Target, a histidine triad (HIT) protein from Opitutus terrae: MRMDHDSPRSHPPRAARSAEPVRSLRSRDARHIRLAAPNSFELFASFRVIRGQIPSAMAKTLFQKIIDREIPAKIEYEDDQCVVLHDIEPQAPVHLLIVPKKPIPRVAEAAAADEPLLGHLLTVAGTVAKKLNLAHGFRLVINNGPHACESVPHLHVHMLAQRQMTWPPG

Starting design, a 69-residue minibinder: MSRSLRRFRRLVEELREAGNEEAREELEQIGRYLEARLERLEAGGDPEDRELARELREHIREFRRVMAQ

Backbone model:
Amino acid sequence: MRMDHDSPRSHPPRAARSAEPVRSLRSRDARHIRLAAPNSFELFASFRVIRGQIPSAMAKTLFQKIIDREIPAKIEYEDDQCVVLHDIEPQAPVHLLIVPKKPIPRVAEAAAADEPLLGHLLTVAGTVAKKLNLAHGFRLVINNGPHACESVPHLHVHMLAQRQMTWPPG
Amino acid sequence: MSRSLRRFRRLVEELREAGNEEAREELEQIGRYLEARLERLEAGGDPEDRELARELREHIREFRRVMAQ
């Protein structure tokens, strides 16, 4: 959260305030979400994890549905190991998602056997950067866990480019 | 697009028939994704995106038809 003592509270940066207001309004319009999302975070969810059972027999992530061509997507690059998608809520003029076809939930759960695949995702980022002529650089981000804003439990590498990034990263 | 539209219809129908909380959440995700992707493509104005936008409109129409049954 930005301290508005450094920048006037009544004059937020136009990009930050206008960045995806529709999504913010949908999030703040919890009345519709509340009706669609009942009180489902009970002890039962913990028991489900303990039993190690997946409740839905067809529990594919959105990325898996895109990989399987069940849902259309804007694809920037694809090979036998991964697909590179355009993010639907871009945070930069170039915002891509590098997604392994193997459904690894998150980087913390990758095994040693996955190291060649993980390395491949990074080299694909370089290949895509050359294809798109990203001469001023790019940032790669992997979100793991709730405090890192993980939203889809299918490993994906965010690639952000064509704007000035800031430091520190978050 | 007949190549993927039948697979999509079957996916939506199967999730509706399953009817559990996870299936309902998946349907909500699918609907939000399709609409958000189409909105982004139409706002961008990239001529290479016109075929994809047409495909998304077909999928949204089919999604709405199945959900209205």

The site comprised a helical stretch of the target (Leu62, Lys65, Ile66, Asp68), the loop after it (Arg69 to Lys74), and a second segment from His86 to Pro90. The binder addressed it with three helices. All structures and binding effects described here are model predictions, not experimental findings. Each design was compared with the reference, the best design up to that point, which was initially the starting sequence.

## Design 1: Position 33

Y33M sharply decreased predicted affinity. On helix 2, the binder's Tyr33 had packed against target Leu62, Ile66, Ile71 and Ile88 and hydrogen-bonded to the backbone of Pro72. The variant could not be placed reliably. Methionine is hydrophobic but lacks both ring and hydroxyl, suggesting that this patch needed more than a greasy side chain.

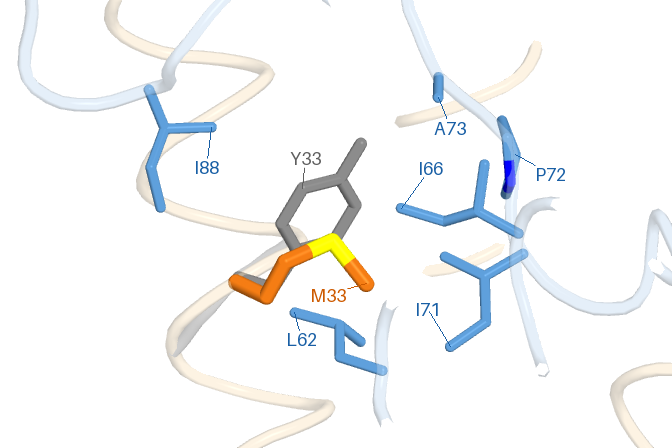
Y33M beside target Leu62, Ile66, Ile71, Pro72 and Ile88, with the old side chain gray, the new one orange and target residues blue. Throughout, dashed lines are the polar contacts of just the one model drawn; a bond that most other predictions lack is treated as absent in the text.

## Design 2: Positions 41, 46 and 49

L41F+D46N+D49A was expected to be a much weaker binder. Asp49 on helix 3 had formed a salt bridge with target Lys74, which the binder's Leu41 and Asp46 only grazed. No dependable pose remained. Removing two negative charges near that lysine was a plausible cause, though the changes were not separated.

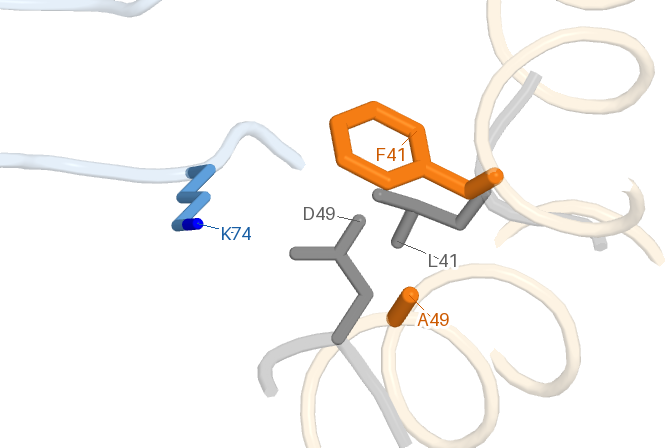
L41F and D49A near target Lys74.

## Design 3: Position 8

F8Y was expected to hurt considerably. Phe8 on helix 1 had rested on target Ile71, and with tyrosine the binding mode became uncertain. The added hydroxyl may have made the side chain too long for its space.

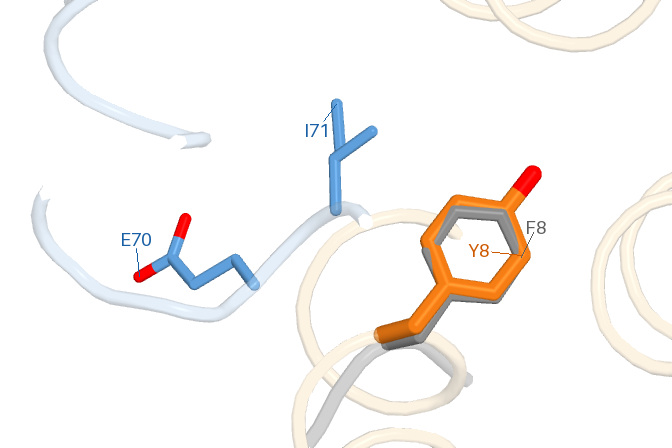
F8Y beside target Glu70 and Ile71.

## Design 4: Position 59

With H59I, predicted affinity fell steeply. His59 on helix 3 had lain against target Pro72, and the variant had no well-defined placement. Branched, nonpolar isoleucine was presumably a poor substitute for a flat, polar ring.

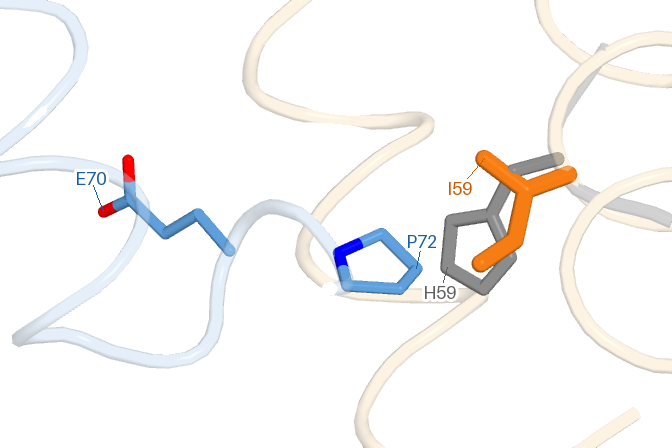
H59I beside target Glu70 and Pro72.

## Design 5: Positions 7 and 59

R7A+H59Y also brought a large decrease in predicted affinity. Arg7 on helix 1 had hydrogen-bonded to the backbone of target Asp68, which an alanine side chain cannot do. Tyrosine restored a ring at binder position 59, but a bulkier one. Either change could have explained the lack of a reliable complex.

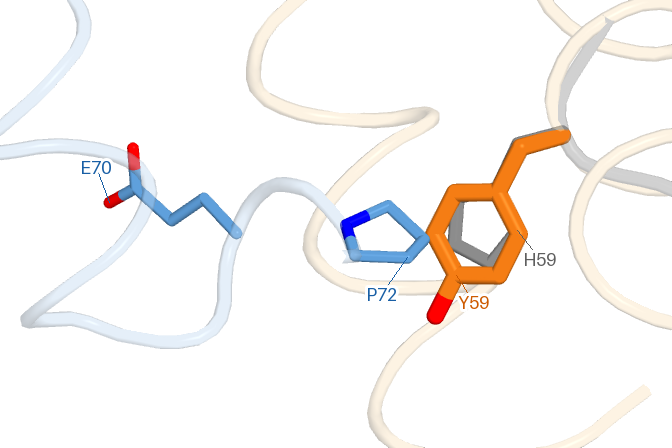
H59Y beside target Glu70 and Pro72.

## Design 6: Position 4

S4M increased predicted affinity and became the reference. Ser4 on helix 1 had scarcely reached target Arg69, whereas methionine packed against both Arg69 and Pro72. The pose shifted, bringing the binder's Gln29 onto target Leu62. A long, flexible, nonpolar side chain probably suited the proline ring and the hydrocarbon stem of the arginine.

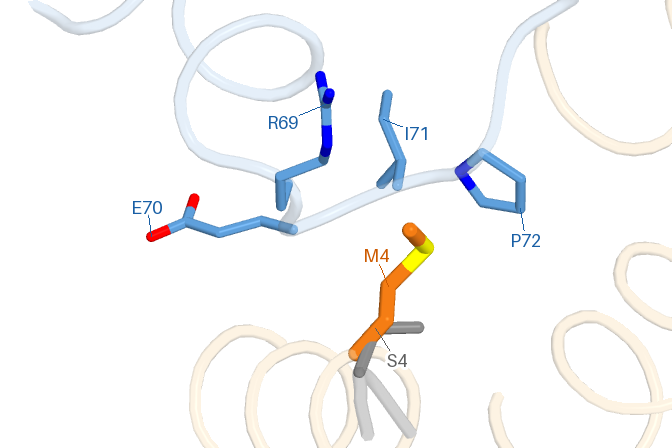
S4M against the target loop from Arg69 to Pro72.

## Design 7: Positions 11 and 34

L11Q+L34G was expected to weaken binding greatly. Leu11 on helix 1 had packed on target Lys65, while Leu34 on helix 2 had brushed target Pro72. No trustworthy pose emerged. Glutamine made a hydrophobic contact polar, and glycine tends to destabilize helices, so both the interface and the fold may have suffered.

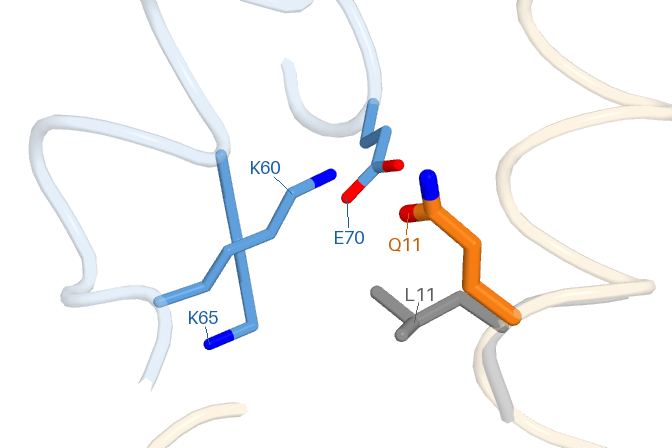
L11Q near target Lys60, Lys65 and Glu70.

## Design 8: Positions 3 and 44

R3E+G44A was expected to help, and both changes were carried forward in the new reference. Neither position held a steady target contact before or after. The pose moved, and the binder's Arg7 traded a salt bridge with target Glu70 for packing against it. The contacts did not explain the gain, although alanine may have steadied helix 2, and glutamate suits the start of a helix.

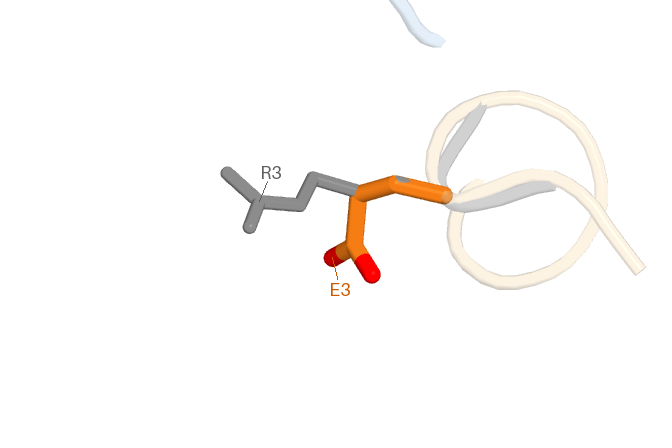
R3E, with no target residue close enough to be drawn.

## Design 9: Position 40

R40L caused a large drop in predicted affinity. Arg40 on helix 2 had packed against target Pro90, and the leucine variant found no convincing placement. Although leucine can pack on proline, arginine's reach or its hydrogen-bonding tip apparently mattered here.

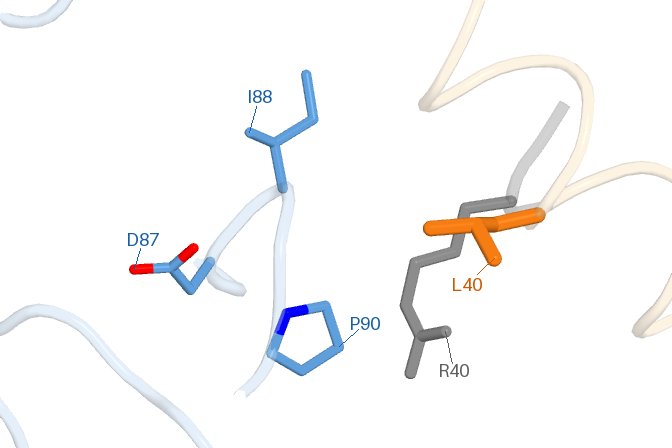
R40L beside target Asp87, Ile88 and Pro90.

## Design 10: Positions 33, 39 and 56

Y33W+E39D+L56G was expected to bind far more weakly. Tryptophan put a larger ring, without a hydroxyl, where Tyr33 had met target Leu62, Ile71, Ile88 and the Pro72 backbone. Glycine removed the helix 3 side chain of Leu56 from target Pro72, while the binder's Glu39 had made no lasting contact. The pose became uncertain, perhaps because two of the changes disturbed the same proline.

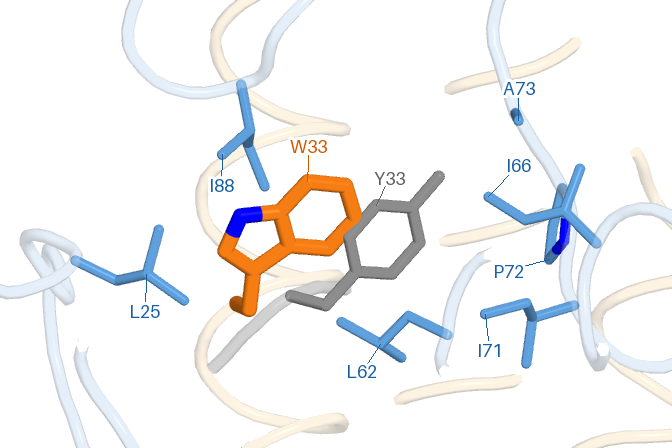
Y33W among target Leu62, Ile66, Ile71, Pro72 and Ile88.

## Design 11: Positions 9 and 40

Predicted affinity decreased greatly with R9E+R40L. The binder's Arg9 had no steady target partner, and the complex again could not be modelled reliably. Replacing Arg40 at target Pro90 had been enough to do this alone, so little could be learned about the charge reversal.

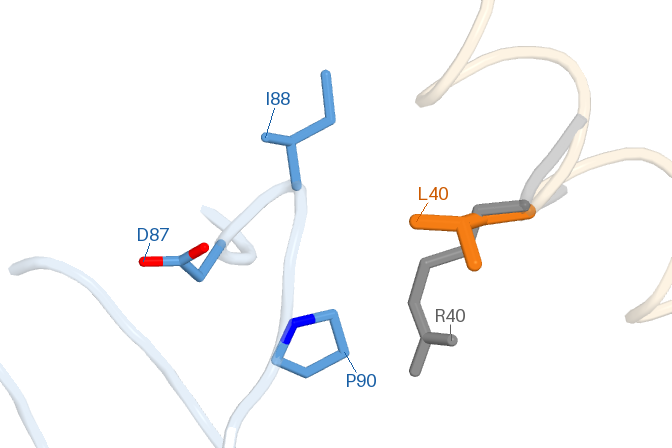
R40L near target Asp87, Ile88 and Pro90.

## Design 12: Positions 11 and 64

L11F+R64Q was expected to hurt badly. In the reference, Leu11 packed on target Lys65 and Glu70, whereas the binder's Arg64 had no regular contact. The variant's placement was doubtful. Together with the earlier glutamine variant, this hinted that position 11 favored a medium-sized aliphatic side chain, though neither change was tested alone.

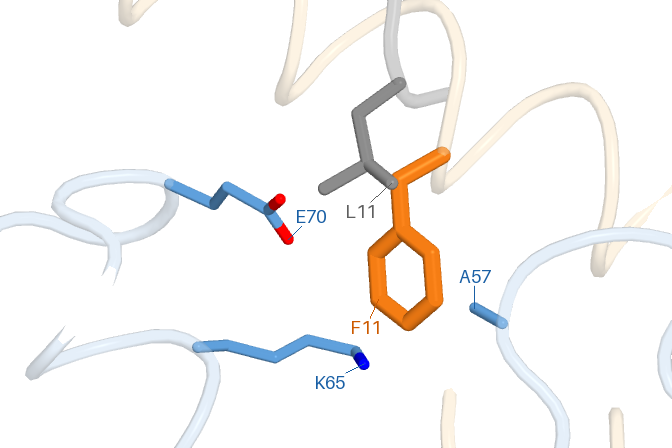
L11F near target Ala57, Lys65 and Glu70.

## Design 13: Positions 52 and 63

L52E+F63D markedly decreased predicted affinity. Leu52 on helix 3 had covered target Pro72, Ala73 and Lys74, but glutamate only skimmed Lys74 despite their opposite charges. In the shifted pose, the binder gained packing on target Ile71 and Pro72 through other residues and lost some on Glu70 and Lys65. Binder position 63 made no steady target contact in either form, but replacing its phenylalanine with a charge may have weakened the binder's core.

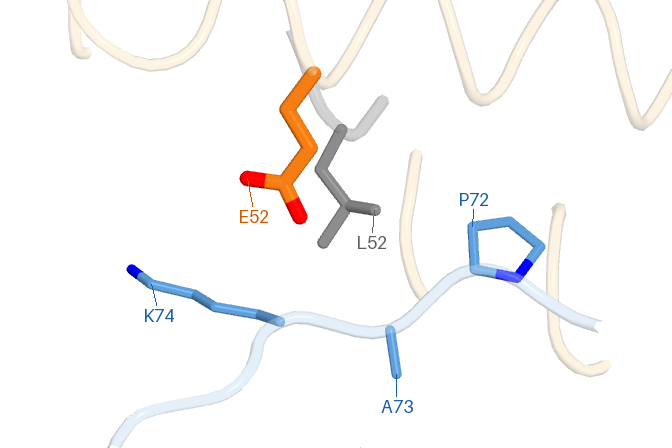
L52E beside target Pro72, Ala73 and Lys74.

## Design 14: Position 43

A43R left predicted affinity essentially unchanged, and the reference stood. The pose shifted, but neither alanine nor arginine at this helix 2 position engaged the target consistently.

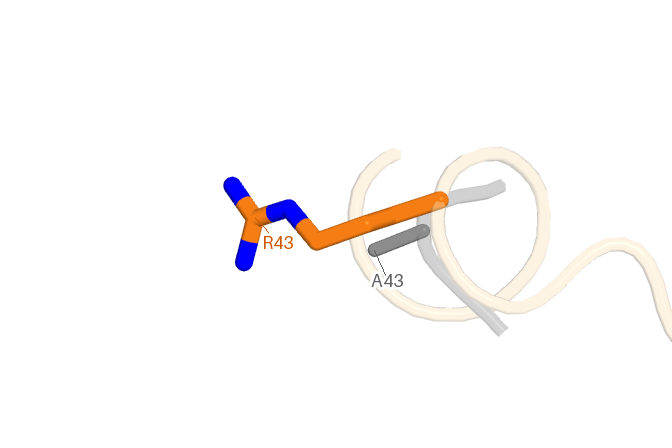
A43R, with no target residue near enough to be shown.

## Design 15: Positions 4, 35 and 64

M4Q+E35L+R64A was expected to be a far weaker binder. Met4 had by then come to lie along target Arg69, Glu70, Ile71 and Pro72, while the binder's Glu35 and Arg64 lacked stable contacts. No reliable pose was found. Glutamine is about as long as methionine but polar, making lost hydrophobic packing the likeliest, though unproven, explanation.

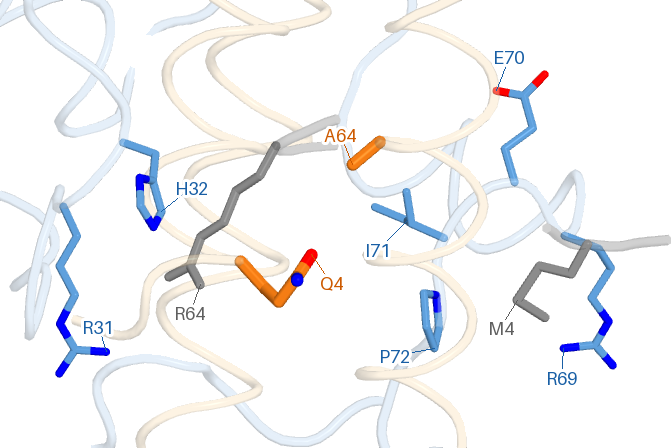
M4Q and R64A, with target Arg31, His32 and the loop from Arg69 to Pro72.

## Design 16: Positions 8, 36 and 48

F8H+A36R+E48D increased predicted affinity and became the reference. Phe8 had packed on target Glu70 and Ile71; the smaller histidine instead hydrogen-bonded to the Glu70 backbone. On helix 2, Arg36 kept alanine's contact with target Ile88 and added a salt bridge to Glu89. Binder position 48 remained without a steady contact.

As the pose adjusted, the binder's Arg7 gained packing on target Arg69 and its Leu34 on Ile71, while its Glu26 lost packing on Lys65. The new polar interactions plausibly contributed, but no single change could be credited.

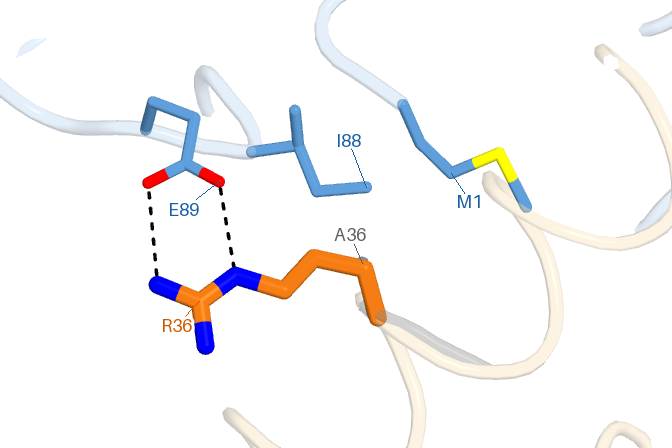
A36R near target Met1, Ile88 and Glu89.

## Design 17: Positions 20 and 29

N20S+Q29E lowered predicted affinity substantially. The binder's Asn20 sat in a loop without a steady target contact, and Gln29 on helix 2 made only glancing contact with target Met1 and Leu62. Such sparse contacts did not explain why the variant lacked a dependable pose.

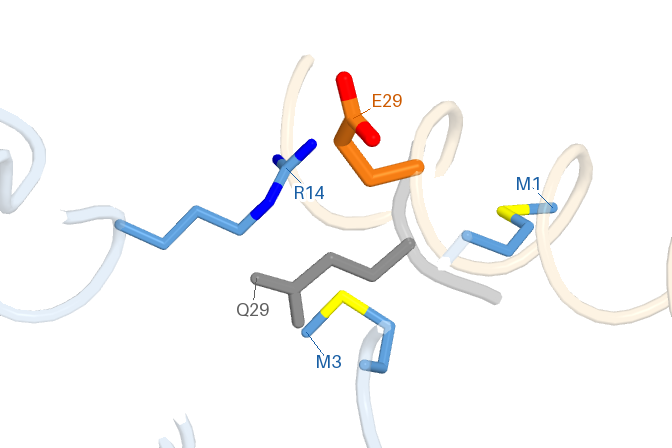
Q29E near target Met1, Met3 and Arg14.

## Design 18: Position 59

H59F was expected to hurt severely. Phenylalanine offered target Pro72 a flat ring, as His59 had, yet the binding mode became uncertain. With isoleucine and tyrosine also faring poorly, histidine's compact size combined with its polarity seemed to matter.

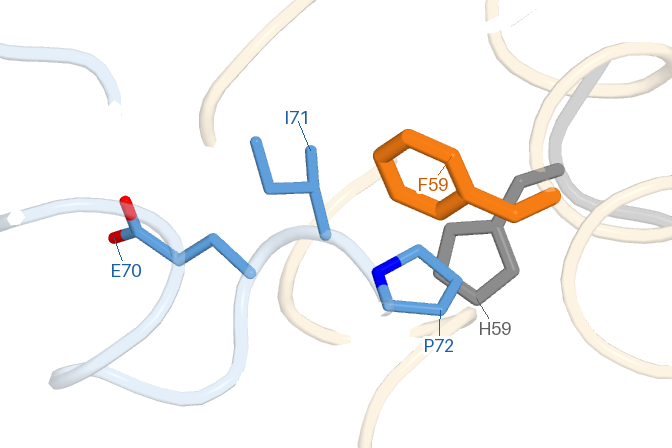
H59F beside target Glu70, Ile71 and Pro72.

## Design 19: Position 43

A43R, made on the newer reference, decreased predicted affinity and was not kept. The pose moved, again without a steady target contact at this position. The contacts gave no reason for the difference from its earlier neutral result, which suggested a dependence on the surrounding sequence.

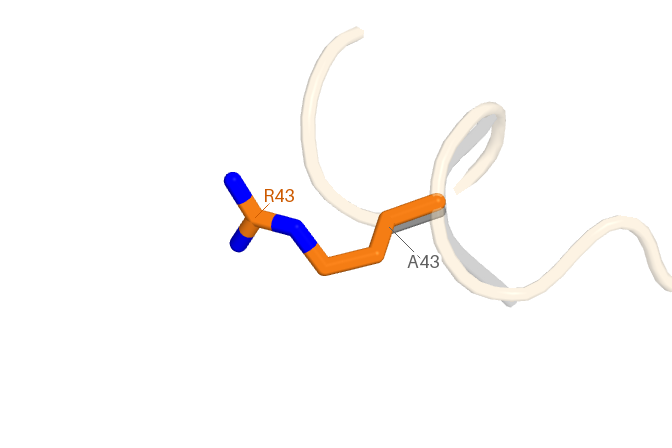
A43R, with no target residue within drawing range.

## What the predictions favored

The best was design 16, which carried R3E+S4M+F8H+A36R+G44A+E48D. It had a confidently modelled interface and was expected to be a much stronger binder than the starting design.

Final sequence: MSEMLRRHRRLVEELREAGNEEAREELEQIGRYLERRLERLEAAGDPDDRELARELREHIREFRRVMAQ

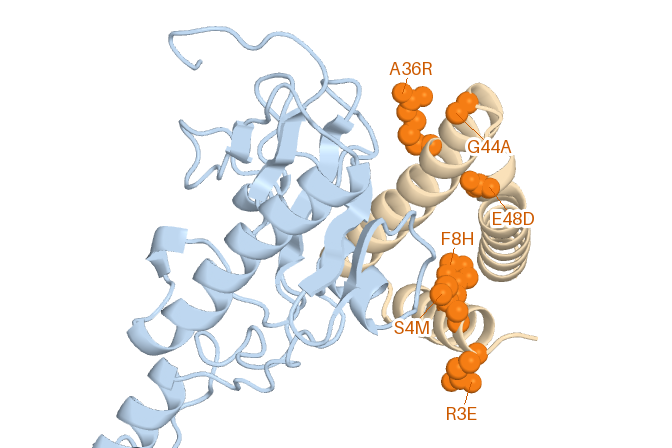
The final complex, with the target pale blue, the binder pale orange and side chains that differ from the start as orange spheres.

The predictions favored a binder that surrounded the target loop from Arg69 to Lys74. Its Pro72 was met by a long nonpolar side chain at binder position 4, leucines at 52 and 56, and histidine at 59. Tyrosine at 33 joined that proline's backbone to the hydrophobic patch of target Leu62, Ile71 and Ile88, with aliphatic side chains at binder positions 11, 30 and 34 packing on target Lys65, Glu70 and Ile71.

Around this packing, the favored design hydrogen-bonded to the target backbone: Arg7 to Asp68, His8 to Glu70, Arg37 to His86 and Arg40 to Ile88. It also paired opposite charges, setting binder Glu26, Arg36 and Asp49 against target Lys65, Glu89 and Lys74, respectively.

The clearest changes to avoid, each expected to hurt on its own, were methionine at 33, tyrosine at 8, leucine at 40, and isoleucine or phenylalanine at 59. Combined changes argued more tentatively against polar replacements at 4, 11 and 52, larger rings at 11 and 33, glycine within helices, and loss of the acidic residues near target Lys74.